Reshaping a minibinder for a bacterial N-acetyltransferase

A phenylalanine on one helix of a bacterial N-acetyltransferase marks the site considered here. Isoleucines and charged residues follow it along the helix, and tryptophans lie in the surrounding loops and strands.

The target sequence: MSGYFRLKIDVESELELISQSRADELFDLIEDNREYLKEWLPWLDNNRYFQNTIDFIKISQIQYERNETVQFALMYKGKVAGVVGYHRIDWLNRSTSIGYWLGEQYQGKGLIAKSCSKVLDYSFGRMGLNRIEIRCATENLKSRAIPKRLGFKEEGLIREAEWLYDHFVDHVVYGMLESEWLNNDRLVINP

The starting minibinder, 92 residues long: DDDEYEEEMEDMLEEAEELMEEMRELQRDGDDDENFEELQEVHREAQDLLIELVDLVDNNSSSSSVPAYSKAVDDLMYEKFMFFFGNSFAIS

Backbone model:
């Protein structure tokens, strides 16, 4: 029921609003990829039990109902392949950031880039947002490839922005504006 | 009437804040199984209390304090959310 909302990506993939019907699959995906995900995701040590996945989905559903966030299960060939979602939405300034992760076995298929493209369409269209931000650890080259491929503007560096288990990482900030996306001005070279 | 509602809300918010601080402390100190199990218990208690607070806020729209309480609850809910999911490949 709560997984009814979907964004179609292509014939094999879609973004499905996260729901408890996917809790088992999401938990299994995390467990199968735990060491891979820990390279850049700091929350794996806090998310070890199935109940943690259930609690996360419950909070996500409440936040969706209150217009605070949106979290999608990335579905590939009917299986949960990862998550794409919005961080907290600033409705006053019509701005948010998005995050994503993918199971290692689903790499190399363009799934995240395609998903982010649809999220941008939805964000700038139906949601009426003006700005979407992606922040990446500076050394997370796989994550950084996404905003670069989609034509985001690199806007700055936030030093020691995130604690990652035993050290700080810097974040690079990528921004995309509605005018750039809807008018195909993603690679602005002196308008 | 409004005094009792507001006192209840403030008491529950204070309890939620204390649980959130306990979670932050356990995460900073936690490198053994006992700290992890205590962290899980505090997470469950905090979640249950925050869900109850959301219900209380949503069901008492007549109070002039509802917007401030609603924001406080949403802020704590988001902080708890970040424990599990806040640092994807790209973080804000």
């Amino acid at each position: 029921m709560s997984g009814y909302f979907r964004l179609k990506i292509d014939v094999e993939s879609e973004l499905e609003l996260i729901s408890q019907s996917r809790a088992d699959e999401l938990f299994d995906l995390i467990e199968d990829n735990r060491e891979y995900l820990k390279e850049w995701l700091p929350w794996l040590d806090n998310n070890r039990y199935f109940q943690n996945t259930i609690d996360f989905i419950k909070i996500s559903q409440i936040q969706y109902e209150r217009n605070e966030t949106v979290q999608f299960a990335l579905m590939y060939k009917g299986k949960v392949a990862g998550v794409v979602g919005y961080h907290r939405i600033d409705w006053l300034n019509r701005s948010t950031s998005i995050g994503y992760w993918l199971g290692e076995q689903y790499q190399g298929k363009g799934l995240i880039a395609k998903s982010c493209s649809k999220v941008l369409d939805y964000s700038f269209g139906r949601m009426g947002l003006n700005r979407i931000e992606i922040r990446c650890a500076t050394e997370n080259l796989k994550s950084r490839a996404i905003p670069k491929r989609l034509g985001f503007k690199e806007e700055g560096l936030i030093r020691e922005a995130e604690w990652l288990y035993d050290h700080f990482v810097d974040h690079v900030v990528y921004g995309m504006l509605e005018s750039e996306w809807l008018n195909n001005d993603r690679l602005v070279i002196n308008p | 009437d409004d005094d009792e509602y507001e006192e209840e809300m403030e008491d529950m918010l204070e309890e939620a804040e204390e649980l959130m601080e306990e979670m932050r402390e356990l995460q900073r100190d936690g490198d053994d199984d006992e700290n992890f199990e205590e962290l899980q218990e505090v997470h469950r208690e905090a979640q249950d209390l925050l869900i109850e607070l959301v219900d209380l806020v949503d069901n008492n729209s007549s109070s002039s304090s509802v917007p401030a309480y609603s924001k406080a609850v949403d802020d704590l809910m988001y902080e708890k959310f970040m424990f599990f999911f806040g640092n994807s490949f790209a973080i804000s």

None of these binders has been made or assayed, so every structure and outcome is a computed prediction. At the start, the binder's second and third helices lie against the target helix bearing Phe56, Ile59, Ile62 and Arg66, and a loop trails from the third. Each step applies one or two swaps to the parent, meaning the best design so far, and is judged against it.

Step 1. D75Y+M77Y: a far worse binder, by prediction. In the parent, binder Asp75 forms a salt bridge with target Arg88, and binder Met77 rests on target Ile59 and Ile62. The variant has no reliable placement on the target. Losing the charge pair could be responsible, as could forcing a rigid ring into the space of a flexible chain. The parent stays.

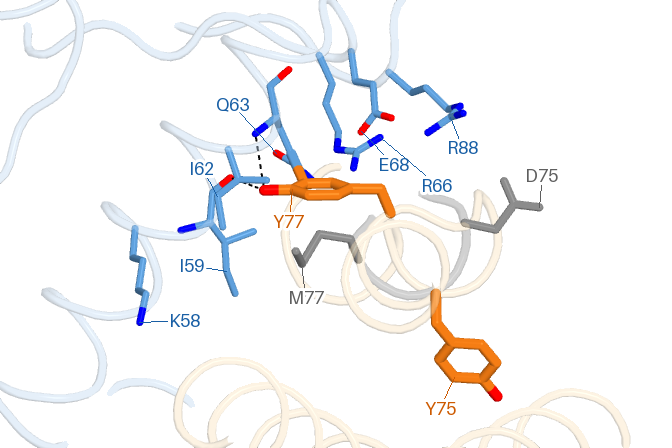
D75Y+M77Y near target Ile59, Ile62 and Arg88, with old side chains gray, new ones orange and target residues blue. The close-ups each come from a single predicted structure, whose polar contacts are dashed; the text goes by what most predictions agree on, which may be fewer bonds.

Step 2. Variant Q40N on the binder; predicted affinity increases relative to the parent. Binder Gln40, on the second helix, hydrogen-bonds to target Asn52 and the backbone of Asn46, and leans on Tyr49. The shorter asparagine keeps only the Asn52 bond. Elsewhere, binder Arg44 gains contact with target Gln51, while binder Phe89 loses a backbone bond to target Ser143. These contacts do not readily explain the gain. Q40N is carried forward.

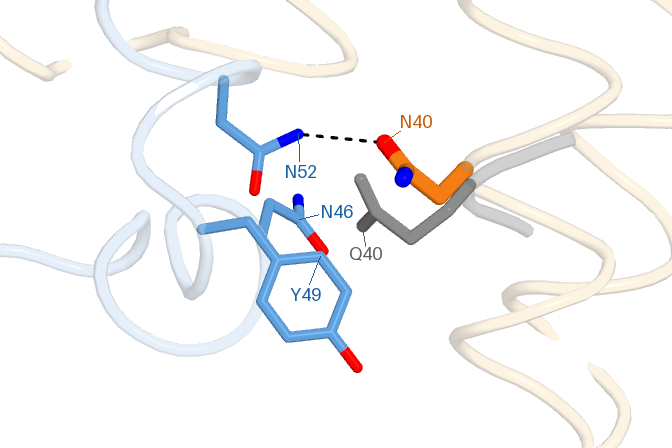
Q40N with target Asn46, Tyr49 and Asn52.

Step 3. Change: M77K+F84N. The binder's modelled hold on the target is far looser, and no dependable complex emerges. Binder Met77 had covered target Ile59 and Ile62, and binder Phe84 had touched target Asn46. Both swaps make the third helix's hydrophobic face more polar, a plausible cause, though this step cannot divide the blame. Neither is kept.

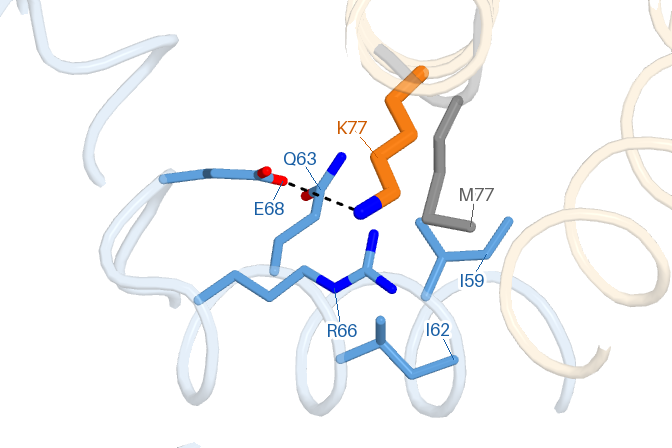
M77K beside target Ile59, Ile62 and Gln63.

Step 4. D74W+S92V: a much worse binder in the prediction, with no convincing bound position. Binder Asp74 had paired with target Arg66, despite lying near the like-charged Glu68. Binder Ser92, at the chain's end, only grazed target Tyr36 and Leu102. Trading a salt bridge for a bulky indole seems the likelier problem, but the swaps are not separated. Both are dropped.

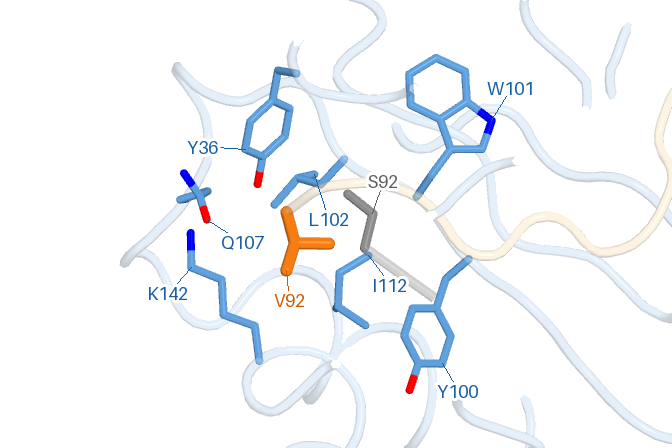
S92V laid onto the parent's pose, near target Tyr36 and Leu102.

Step 5. Variant F89L on the binder; computed affinity roughly matches the parent's. Binder Phe89, in the trailing loop, lies on target His87 and Gly99. Leucine instead brushes lightly past target residues including Trp40, Leu41, Tyr100 and Ser143. The ring's contacts appear to contribute little at this stage, perhaps because the loop can settle in several ways. Phe89 stays.

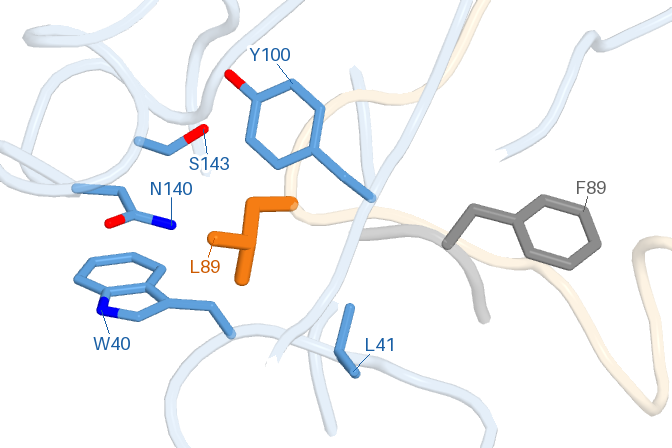
F89L with the old binder laid onto the new pose, near target Trp40, Leu41, Tyr100 and Ser143.

Step 6. Change: H43Y+R44I. The predicted hold is far looser. On the second helix, binder His43 hydrogen-bonds to target Asp55, while binder Arg44 forms a salt bridge with that aspartate and touches target Gln51. Tyrosine merely rests against Asp55, and isoleucine finds no lasting partner. Binder Met77 also slips off target Ile62. Stripping a carboxylate of its polar partners probably costs more than binder Asn40's new contact with target Tyr49 returns. The parent stays.

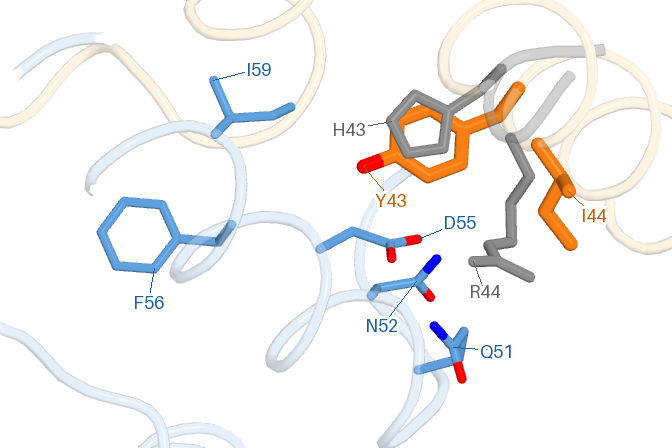
H43Y+R44I with target Gln51 and Asp55.

Step 7. F81I+F84L: a better binder, as modelled. Binder Ile81 keeps the old ring's contacts with target Phe56, Ile59 and Gln63, giving up Gln71. Where binder Phe84 touched target Asn46, leucine lies on Asp55 and Phe56 and makes a backbone hydrogen bond to Asn47. Binder Val54 now reaches target Ile62 and binder Asp74 bonds to target Gln63, although binder Tyr78 loses a bond to the backbone of target Arg88, and binder Lys71 comes close to that positive charge. Smaller aliphatic side chains may let the helix seat better around target Phe56. The pair enters the parent and shares the credit.

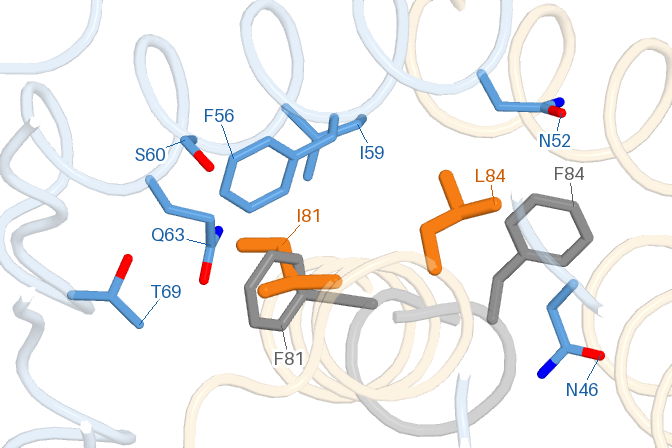
F81I+F84L around target Asn46, Phe56, Ile59 and Gln63.

Step 8. Variant F36D on the binder; predicted affinity is about level with the parent's. Binder Phe36, on the second helix, lies against target Asp45, Arg48 and Tyr49. Aspartate retains only Arg48 but adds a salt bridge to it. Farther away, binder Phe85 gains target Thr53, and the trailing loop loses hydrogen bonds to target His87 and Asn140. The charge pair seems to make up for the lost packing, and no more. Phe36 is retained.

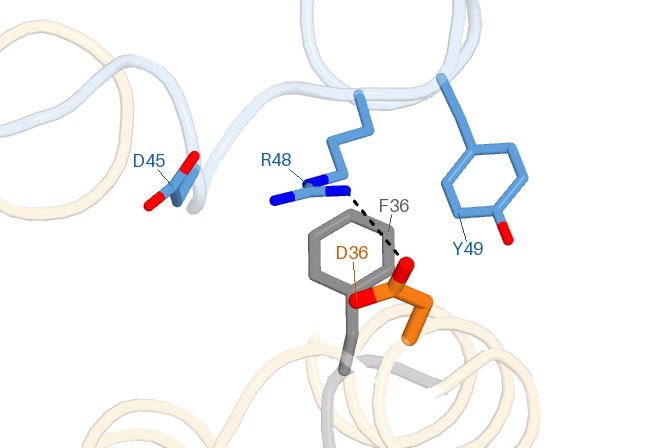
F36D with target Asp45, Arg48 and Tyr49.

Step 9. Change: M77A+N87F. The computed hold is looser. Binder Met77 spans target Ile59, Ile62 and Gln63, whereas alanine reaches only Gln63. In the loop, binder Asn87 had hydrogen-bonded to target His87, and phenylalanine does so through its backbone, with no steady packing for its ring. Binder Leu50 and Lys80 move onto target Ile59, but binder Asp74 loses target Gln63. The shortened side chain at 77 is a reasonable suspect, though not tested alone. Neither swap is kept.

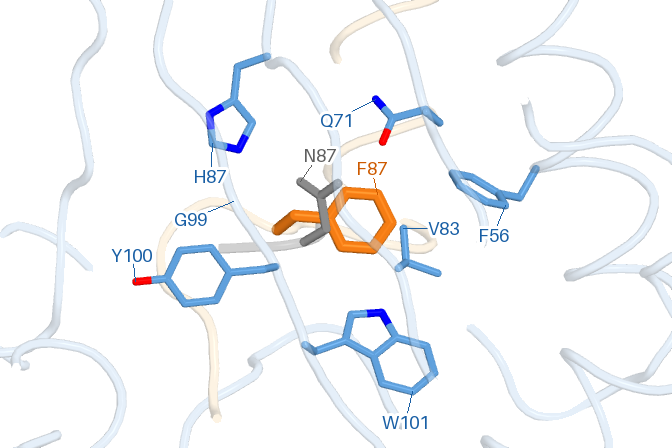
N87F near target Val83, His87, Gly99 and Tyr100.

Step 10. F85M+N87L: a better binder, by prediction. Binder Met85 stays in the hydrophobic pocket that phenylalanine occupied, touching target Leu26, Trp43, Phe56 and Trp101 but no longer Ile30 or Asn47. Binder Leu87 exchanges the hydrogen bond to target His87 for packing on the strand residues Val83, Gly85, Gly99 and Tyr100. Glycines have no side chain, so they plausibly leave room for leucine to lie close. Binder Leu39 and His43 also engage target Asn46, while binder Phe83 and Phe89 lose backbone bonds. Both swaps are carried forward, their separate contributions unknown.

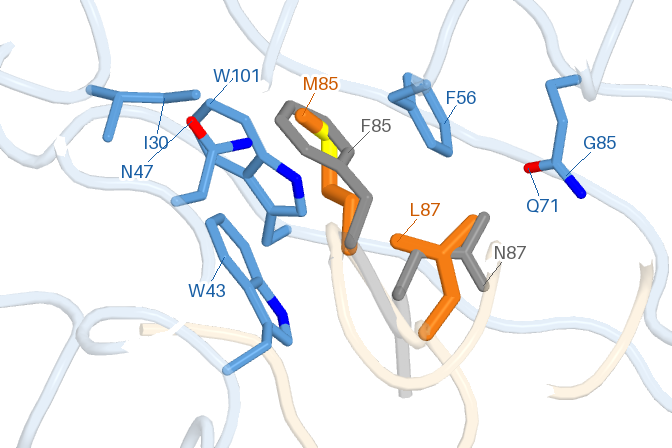
F85M+N87L among target Trp43, Phe56, Gly85 and Trp101.

Step 11. Variant I81V on the binder; modelled affinity decreases relative to the parent. Valine, one carbon smaller, still touches target Phe56 and Ile59 but falls short of Gln63. Binder Asp74 also loses its bond to that glutamine, and binder His43 leaves target Asn46, with smaller gains at binder Phe83 and Met85. Phenylalanine and isoleucine both reached Gln63, which suggests that position 81 needs enough bulk to span this patch. Ile81 stays.

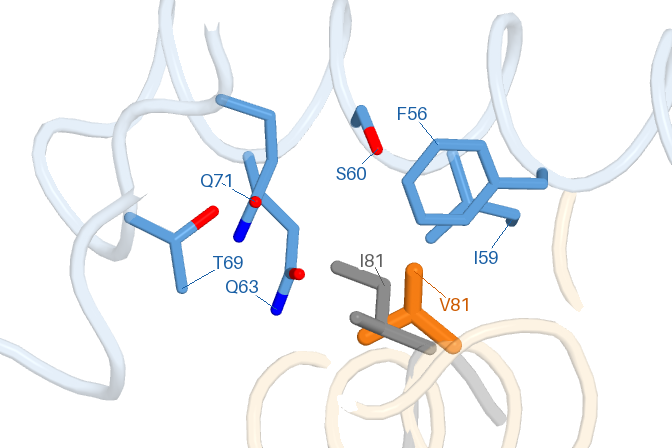
I81V with target Phe56, Ile59 and Gln63.

Step 12. Change: D74A+L84N. The predicted hold is far looser, and the binder finds no trustworthy position. Alanine cannot supply binder Asp74's salt bridge to target Arg66 or its hydrogen bond to Gln63. Asparagine puts a polar amide where binder Leu84 covered target Asn52, Asp55 and Phe56. Either loss could matter, and both swaps are dropped.

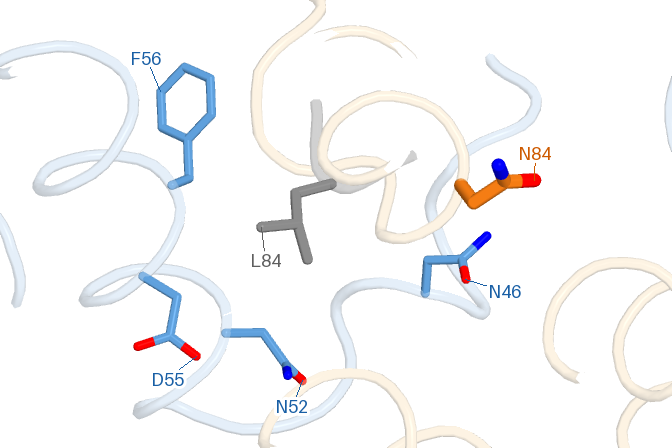
L84N laid onto the parent's pose, near target Asn52, Asp55 and Phe56.

Step 13. Y78D+L84N: a far worse binder, as computed. Binder Tyr78 lies across target Thr69, His87 and Arg88, while aspartate offers just a salt bridge to Arg88. Binder Asn84 bonds to the backbone of target Asn52 but gives up leucine's packing, including Phe56. The second helix's contacts shift too, with binder Asp33 pairing with target Arg48 and binder Leu39 leaving target Asn46. The new polar links apparently cannot replace the lost surface contact. The parent stays.

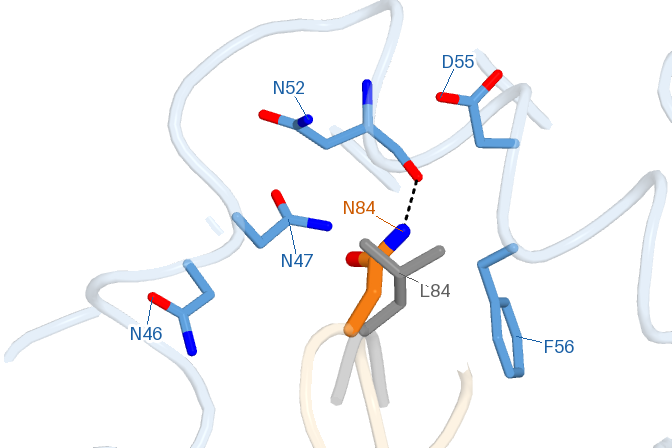
L84N with target Asn47, Asn52, Asp55 and Phe56.

Step 14. Variant G86I+L87S on the binder; predicted affinity falls below the parent's. Binder Gly86 makes a backbone hydrogen bond to target Trp43, whereas isoleucine packs on Phe56, and the Trp43 bond passes to binder Met85. Binder Ser87 abandons leucine's patch around target Val83 and Tyr100, touching Pro42 and bonding through its backbone to His87. Met85 also trades target Trp101 for Ile30. The loop seems to rearrange, through lost glycine flexibility, lost leucine packing or both. Neither swap is kept.

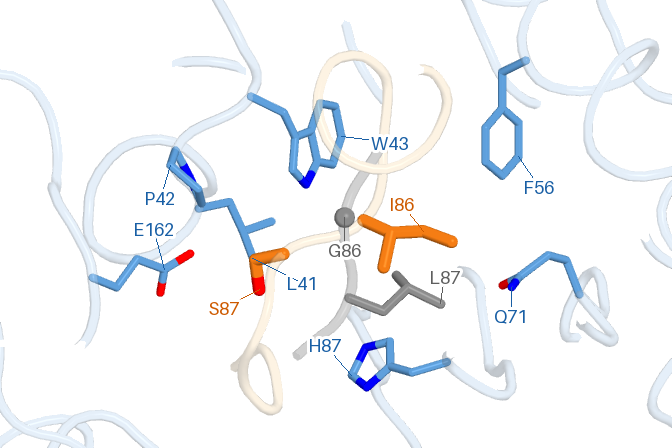
G86I+L87S near target Pro42, Trp43, Phe56 and His87.

Step 15. Change: M77K. The modelled hold is far looser, with no credible bound arrangement. Lysine is about as long as methionine, but it brings a charge to the spot where binder Met77 covers target Ile59, Ile62 and Gln63. Burying that charge against isoleucines is probably costly. This swap is damaging alone, so it may have been enough to cause the result of step 3. Met77 stays.

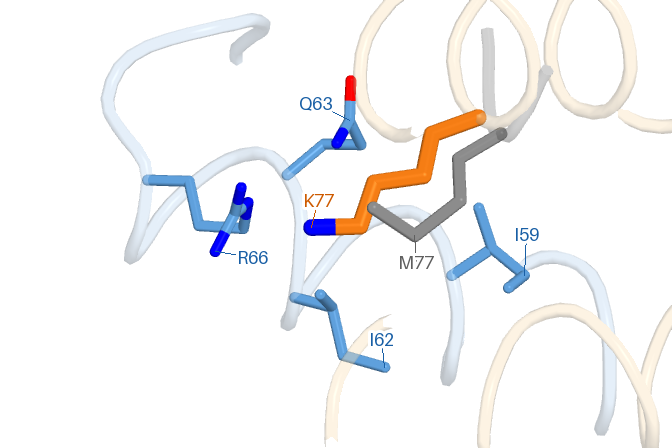
M77K laid onto the parent's pose, beside target Ile59, Ile62, Gln63 and Arg66.

Step 16. M82E: essentially no change in predicted binding. Binder Met82, on the third helix, only skims target Trp43 and His87. Glutamate hydrogen-bonds to His87, as binder Tyr78 now does too, and binder Ile51 gains target Ile62. Meanwhile binder Leu39 and His43 let go of target Asn46, with His43 turning to Asn52. The gains and losses appear to cancel, and Met82 is retained.

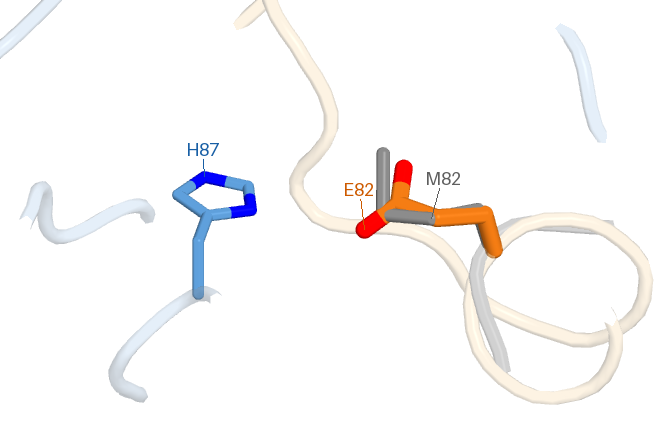
M82E with target His87.

Step 17. Variant S70H+D74I on the binder; computed affinity drops far below the parent's, and no reliable complex is found. Binder Ser70 and Asp74 both engage target Arg66, and Asp74 also bonds to target Gln63. Isoleucine can make neither of the aspartate's polar links, and histidine may be too large for serine's place. Every variant lacking Asp74 fares badly, though each carries a second swap. The parent stays.

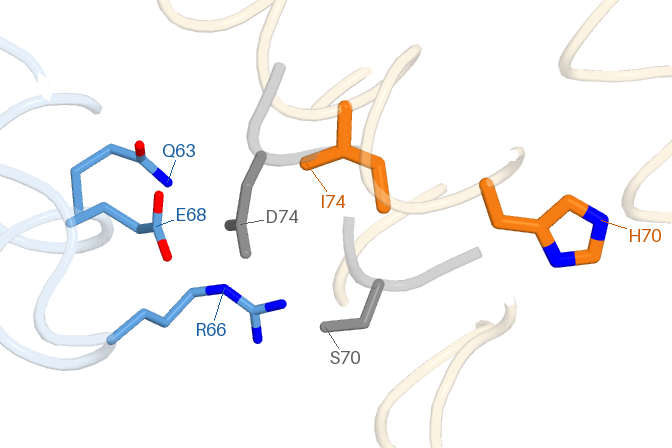
S70H+D74I laid onto the parent's pose, near target Gln63, Arg66 and Glu68.

The best design overall comes from step 10 and carries Q40N+F81I+F84L+F85M+N87L. It is predicted to bind far better than the starting design, and its interface is modelled with confidence.

Its sequence: DDDEYEEEMEDMLEEAEELMEEMRELQRDGDDDENFEELNEVHREAQDLLIELVDLVDNNSSSSSVPAYSKAVDDLMYEKIMFLMGLSFAIS

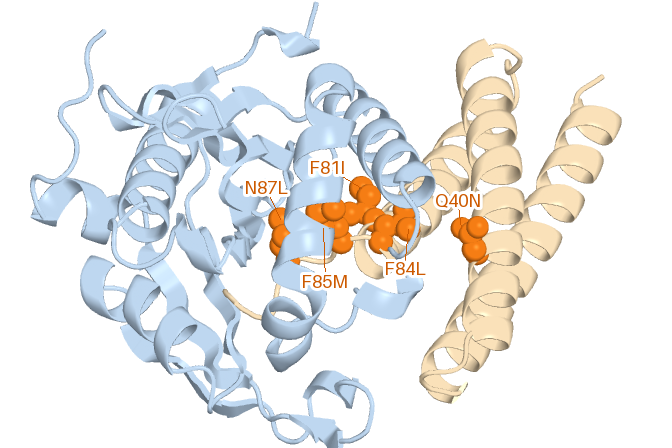
The final complex, with the target pale blue, the binder pale orange and side chains that differ from the start as orange spheres.

The predictions favor a binder that covers target Phe56, Ile59 and Ile62 with well-fitted aliphatic side chains: methionine at binder position 77, isoleucine at 81 and leucine at 84. Just beyond the helix, they favor binder Met85 in the pocket by target Trp43 and Trp101, together with Leu87 on the strands around target Gly85 and Gly99. Binder Gly86 between them, and Tyr78 across target His87 and Arg88, belong to the favored arrangement, though neither is tested alone.

Around this core, the predictions favor keeping complementary polar groups. Binder Asp74, Asp58 and Ser70 meet target Arg66, binder Asp75 meets target Arg88, and binder Arg44 meets target Asp55. Asparagine is preferred to glutamine at binder position 40, beside target Asn52. Binder positions 36, 82 and 89 each tolerate the one alternative tried, without gain.

The clearest things to avoid are lysine at binder position 77 and shrinking Ile81 to valine. On the evidence of paired swaps, the predictions also disfavor asparagine at 84, alanine or tyrosine at 77, and removing the polar partners of target Arg66 or Asp55.